# Reshaping a minibinder for a HigB toxin

The target was a type II toxin-antitoxin system HigB family toxin from Pseudomonas.

Target sequence: MRLIGREKLTPLQGKGDRAEKWLRGWVAEIISAHWKQPADVNEQFPNSSLKGDGVFHFPVESCGVAIQLMIAFPQGVALITDLISEDKHEH

Starting minibinder: SRRKRKLLKRVFKDNPSWTKEALDEMVKEGKLKPEDEEKTRNAIYDKIMKIVKKKIGEGELSKIEVMKIVLPALAKALEEVEKANQ

Folding the sequences together gives this model.
Amino acid sequence: MRLIGREKLTPLQGKGDRAEKWLRGWVAEIISAHWKQPADVNEQFPNSSLKGDGVFHFPVESCGVAIQLMIAFPQGVALITDLISEDKHEH
Amino acid sequence: SRRKRKLLKRVFKDNPSWTKEALDEMVKEGKLKPEDEEKTRNAIYDKIMKIVKKKIGEGELSKIEVMKIVLPALAKALEEVEKANQ
């Protein structure tokens, strides 16, 4: 797919080597992906959450944030729109 | 309204890479001539602005609502550029 808006990922690049390696892998997988429908995203990324209207959240583990990605499936374009703070209380 | 148009212009000014990233990739793929990048980018901007002006009705215009209008229009415009150069 075409991945745009990568400048939104800049805040994650100071989060440690493990997070940076995960992020590079995530980017590479999206660029190589041929997703035709929302279910394809969750099949490849089981921890992804569909928020409706082609909007997905991808948790970045240990960072307390999720990447918000909006996908135009007919054209195969994915836009990184934001980083979402996960304000969760885990048990 | 004027507030909605100002927000849209600010979104594009704050995210100039959206169209440019995609068109630069098309140039690398041989799907767009390098000399055509700037005029194509400007034409896409103008087309998206017209679509948004027609589709924005009354109500709130959040960042995500702008992107829900912009991304499909951008994706379709990029598809048209790709087809035109095949």

All structures and binding outcomes here are computational predictions, and none has been measured.

## The binder's helices and the target's strands

The first design combined W18I and E29V, which our model estimated to diminish binding. In the binder's first helix, Trp18 had rested on the target's Ile4 and Leu79, while Glu29 formed a salt bridge with target Arg2. Isoleucine kept the hydrophobic contacts, but valine found no lasting partner, and Arg2 also lost touch with binder Glu25 and Met26. Either substitution could have been responsible, and the starting sequence remained the current lead.

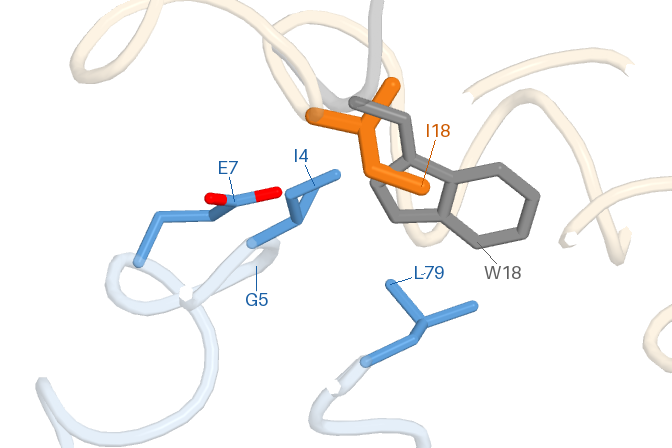
W18I, with the old side chain in gray, the new one in orange, and target Ile4, Gly5, Glu7 and Leu79 in blue. Here and below, any dashes link polar atoms that lie close in one sampled model; the discussion ignores those that don't recur across predictions.

Once E82I was introduced into the third helix, the predicted interaction weakened. Binder Glu82 had made no steady contact, and isoleucine only grazed target Arg2. Binder Glu21 and Ala22 actually gained contacts, so the interface offered no clear explanation.

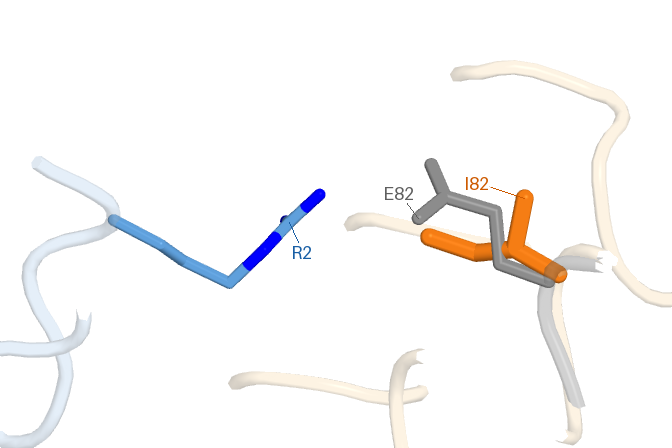
E82I near target Arg2, with the old binder overlaid on the new pose.

The model's binding call for E21D was a loss. Glu21, in the first helix, had lain against target Ile4 and hydrogen-bonded to the backbone of target Gly5. Aspartate has the same charge but is a carbon shorter, and apparently could not reach. Binder Met26 and Glu29 also let go of target Arg2.

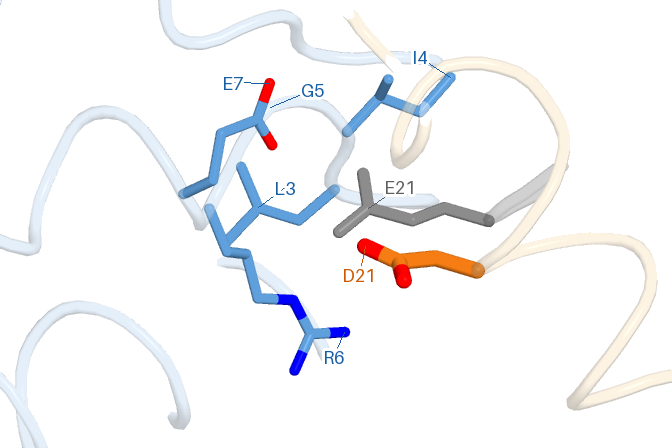
E21D beside target Ile4, Gly5, Arg6 and Glu7.

The model said that L71Y with A75E greatly weakened the interface. On the third helix, Leu71 had nestled among target Met70, Ile71, Ala72 and Leu79, while Ala75 met target Gln75 and Val77. The variant could not be placed reliably. A bulky ring and a new charge may suit this largely hydrophobic surface poorly, though neither was tested alone.

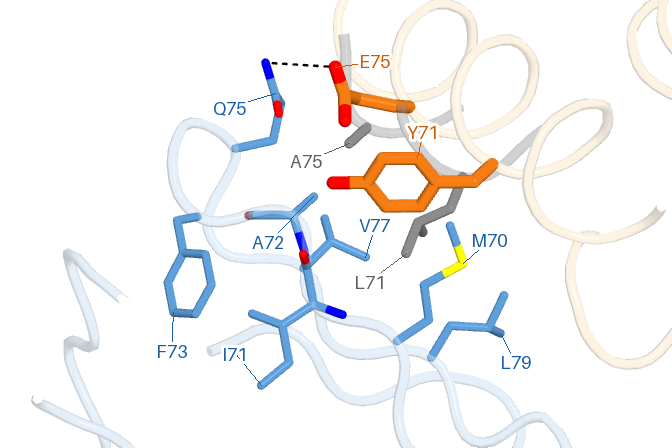
L71Y and A75E with target Met70, Ile71, Ala72, Gln75, Val77 and Leu79.

The W18L variant was predicted to lose much of its affinity, and no convincing binding arrangement emerged. Leucine is hydrophobic, but probably could not cover target Ile4 and Leu79 as a broad aromatic ring did.

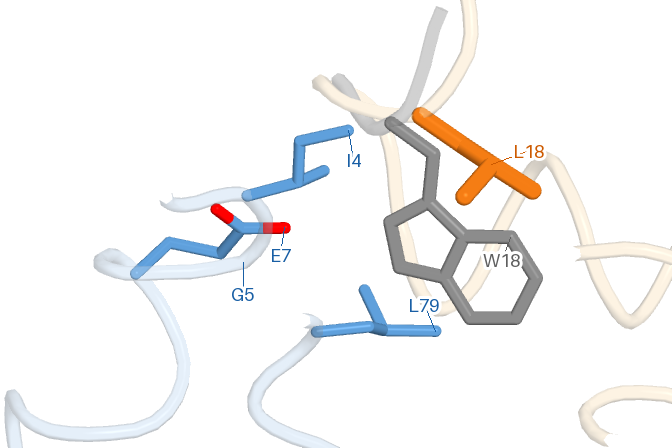
W18L near target Ile4, Gly5 and Leu79.

The binder was next altered by K68M, and its modelled grip loosened sharply, leaving its position on the target uncertain. Lys68, on the third helix, had leaned on target Met70 and Asp53 and formed a salt bridge with the latter. Methionine offers a similarly long chain without the charge, suggesting that the salt bridge mattered.

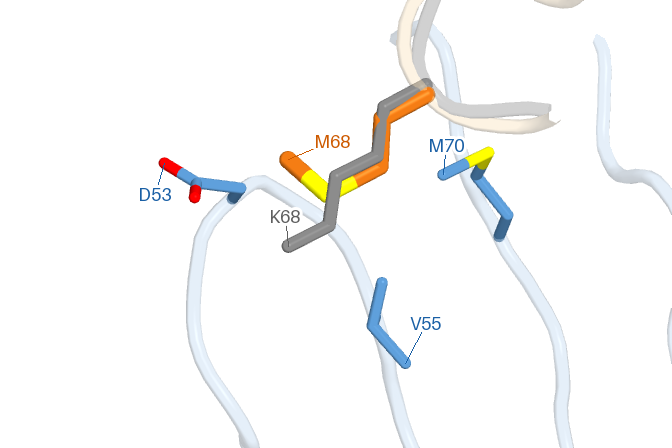
K68M with target Asp53, Val55 and Met70.

Our model estimated that E29K with E79L diminished binding, though it could not settle on a pose. Binder Glu29 had paired with target Arg2, and binder Glu79 had rested against target Gln75. Lysine may have repelled the arginine, but its effect could not be separated from the leucine's.

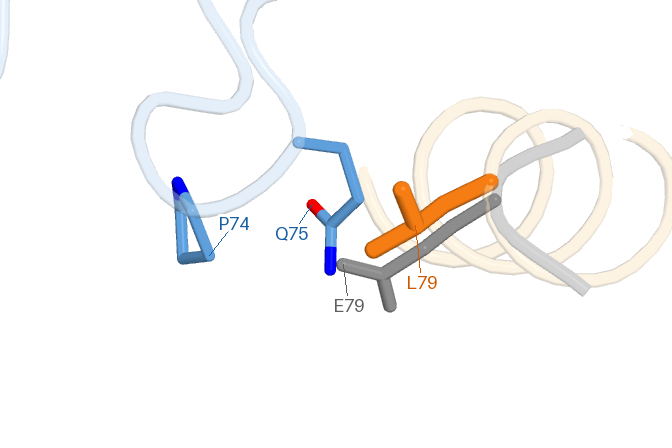
E79L near target Pro74 and Gln75, with the variant overlaid on the earlier design's pose.

## Around the target's Ile4

Once W18Y was introduced, the predicted interaction strengthened. Tyrosine retained tryptophan's contacts with target Ile4 and Leu79, added Gly5, and hydrogen-bonded to the backbone of target Ile80. Binder Ala22 also settled against Ile4. A flat ring tipped with a hydroxyl seemed to offer a combination that tryptophan, isoleucine and leucine could not. This design became the current lead.

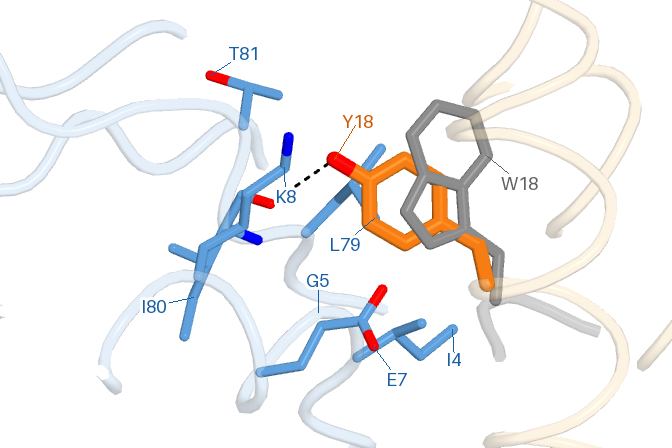
W18Y among target Ile4, Gly5, Leu79 and Ile80.

The computed call for A22V, one helical turn along, was a large loss of binding. Valine touched target Arg2 as well as alanine's partner Ile4. However, binder Tyr18 lost its backbone hydrogen bond, binder Glu21 left Ile4, and a salt bridge between binder Asp14 and target Lys8 broke. Despite a new hydrogen bond from binder Asn15 to that lysine, the extra bulk probably nudged the helix out of place.

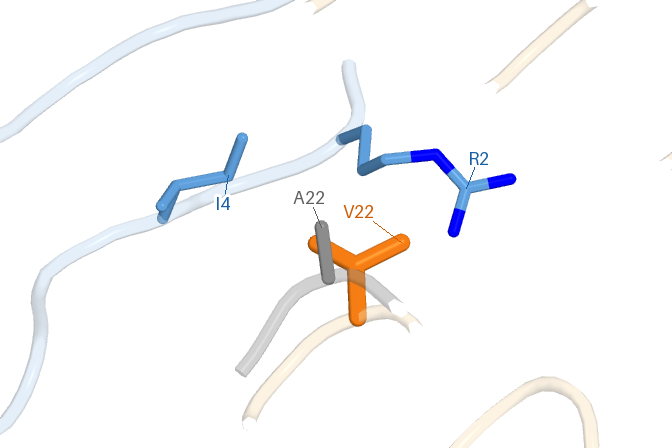
A22V beside target Arg2 and Ile4.

According to the model, E21S with L71G severely weakened the interface, and no dependable pose remained. In the current lead, Glu21 had engaged target Ile4, Gly5 and Arg6, while Leu71 covered the patch around target Met70. Shortening both likely removed support from both contacting helices, and glycine can also destabilize a helix.

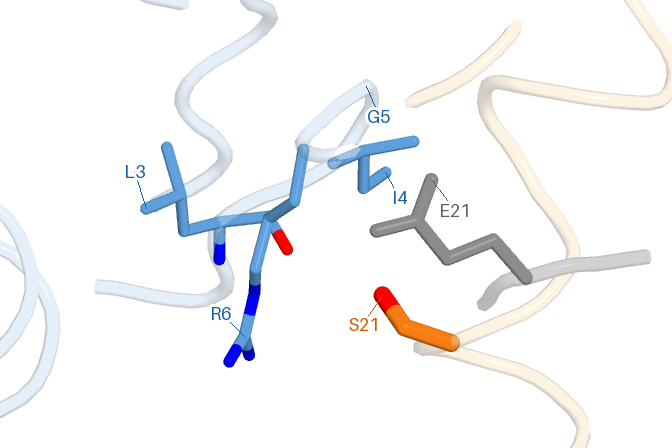
E21S near target Ile4, Gly5 and Arg6, with the variant superimposed on the earlier design's pose.

## Near the target's Lys8 and Thr81

The K63Y variant was predicted to gain affinity. Lys63, on the third helix, had sat close to the similarly charged target Lys8. Tyrosine only brushed target Thr81, so relief of repulsion may have mattered more than packing. Binder Arg10 also gained a hydrogen bond to the Thr81 backbone and a salt bridge with target Asp82, although it approached Lys8 itself. K63Y joined W18Y in the current lead.

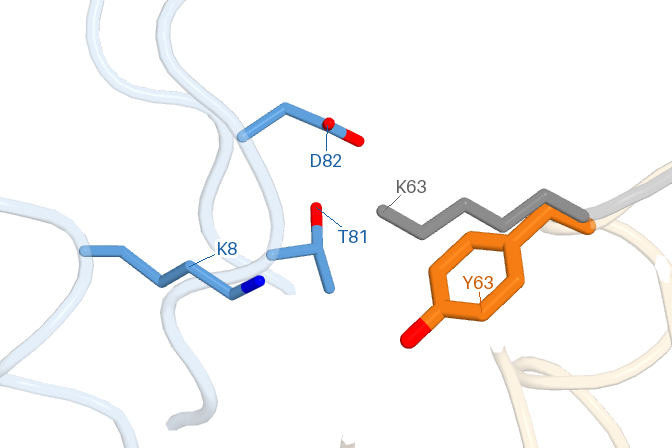
K63Y with target Lys8, Thr81 and Asp82.

The binder was then altered by D14N and E21S, which loosened its predicted grip considerably. Asn14 made a hydrogen bond to target Lys8 in place of a salt bridge. Ser21 bonded to target Glu7 but gave up Ile4 and the backbone of Gly5 and Arg6. Losing either acidic side chain beside this positively charged stretch could have hurt.

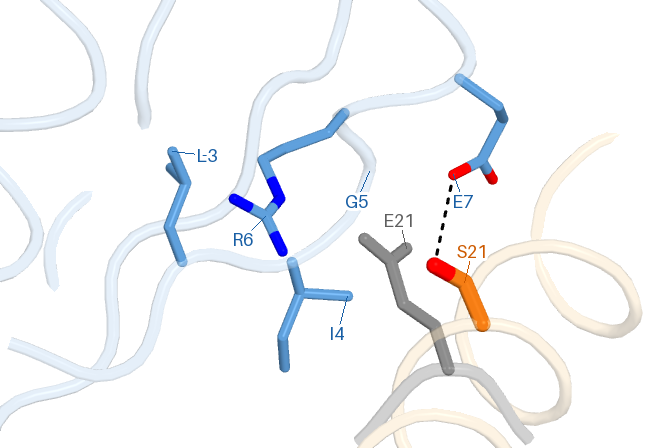
E21S beside target Ile4, Gly5, Arg6 and Glu7.

## The Met70 patch and positions beyond it

Our model estimated that E29K with M67A greatly diminished binding, and it gave no trustworthy pose. The pair reversed the charge facing target Arg2 and trimmed the third-helix side chain that had lain on target Met70. E29K had now appeared in two losing designs, but never by itself.

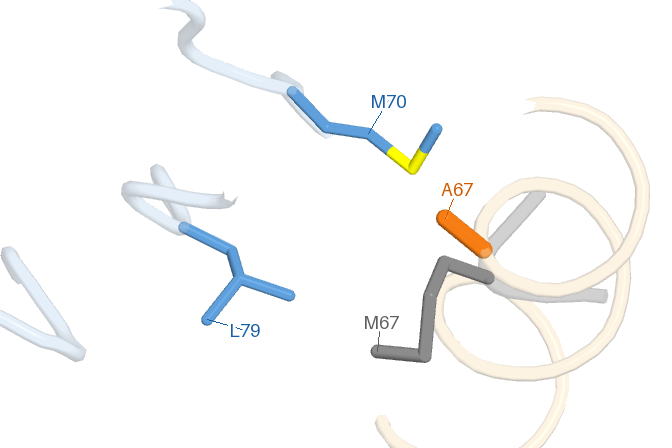
M67A near target Met70 and Leu79.

With F12S in the first helix, the computed interaction weakened. Neither side chain held a steady target contact. Even so, binder Leu71 traded target Ile71 for Val77, and binder Glu79 left target Gln75. Phenylalanine may have helped from within, by holding the binder's helices in position.

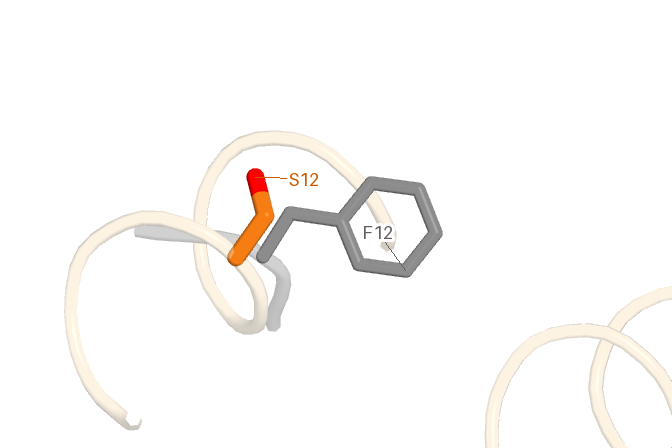
F12S, with no target residue close enough to draw.

The predicted binding call for E25D with I64T was a gain. Binder Asp25 kept glutamate's salt bridge with target Arg6 but dropped the one with Arg2. Binder Thr64 exchanged isoleucine's packing against target Met70 for a hydrogen bond to target Gln68, and binder Lys68 picked up target Val55. A small polar group may suit this edge of the hydrophobic patch, though the benefit could not be assigned to either substitution. Both entered the current lead.

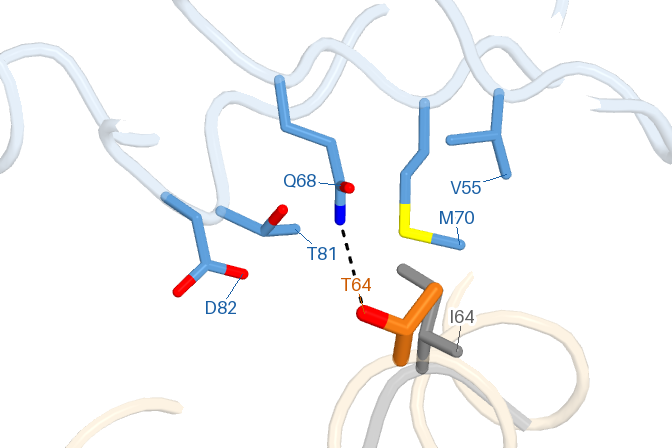
I64T among target Val55, Gln68, Met70 and Thr81.

The model said that M67L weakened the interface substantially. Leucine still met target Met70 and added Thr81, but binder Arg10 lost its links to target Thr81 and Asp82. A branched side chain perhaps fitted less comfortably than flexible methionine and disturbed its neighbours.

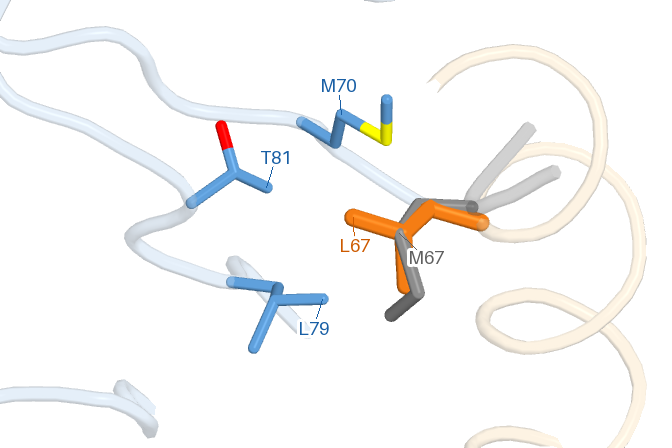
M67L with target Met70, Leu79 and Thr81.

The A73E variant was expected to keep roughly the affinity of the current lead. Neither residue at this third-helix position engaged the target, which probably explains the tolerance. Target Met70 gained contact with binder Thr64 and lost it with binder Lys68. The substitution was not carried forward.

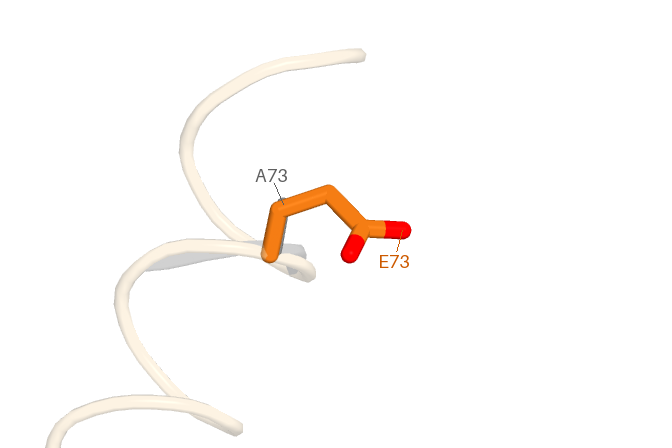
A73E, with no target residue near enough to show.

## The whole interface

The best design carried W18Y, E25D, K63Y and I64T. It was predicted to bind far better than the starting sequence, through a confidently modelled interface.

Final sequence: SRRKRKLLKRVFKDNPSYTKEALDDMVKEGKLKPEDEEKTRNAIYDKIMKIVKKKIGEGELSYTEVMKIVLPALAKALEEVEKANQ

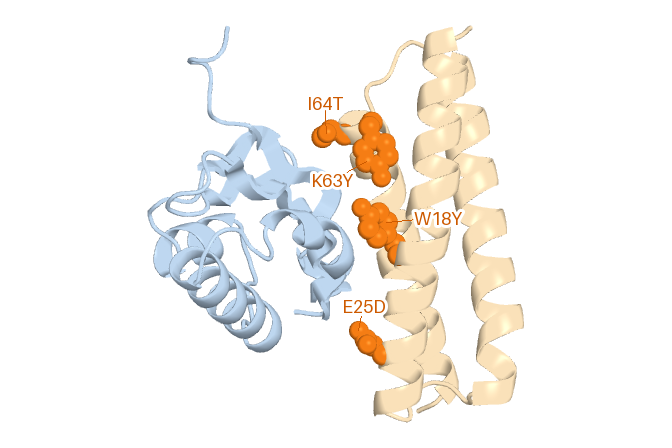
The final complex, with the target in pale blue, the binder in pale orange, and side chains that differ from the start as orange spheres.

On the binder's first helix, the predictions favored tyrosine at 18, covering target Ile4 and Leu79 while bonding to the Ile80 backbone. They also favored a full-length glutamate at 21 to reach the backbone of target Gly5 and Arg6, and a small alanine at 22. Acidic side chains at 14, 25 and 29 complemented target Lys8, Arg6 and Arg2, while binder Arg10 paired with target Asp82.

On the third helix, the preferred design placed flexible Met67, aliphatic Leu71 and small Ala75 against the target's hydrophobic surface, with a positive Lys68 for target Asp53. Uncharged tyrosine fared better than lysine at 63, and polar Thr64 did well when accompanied by Asp25.

The predictions argued against aliphatic replacements at binder position 18, shortening 21, enlarging 22, branching 67 or neutralizing 68. They also favored keeping binder Phe12 and Glu82, whose replacements weakened modelled binding even though neither residue steadily touched the target.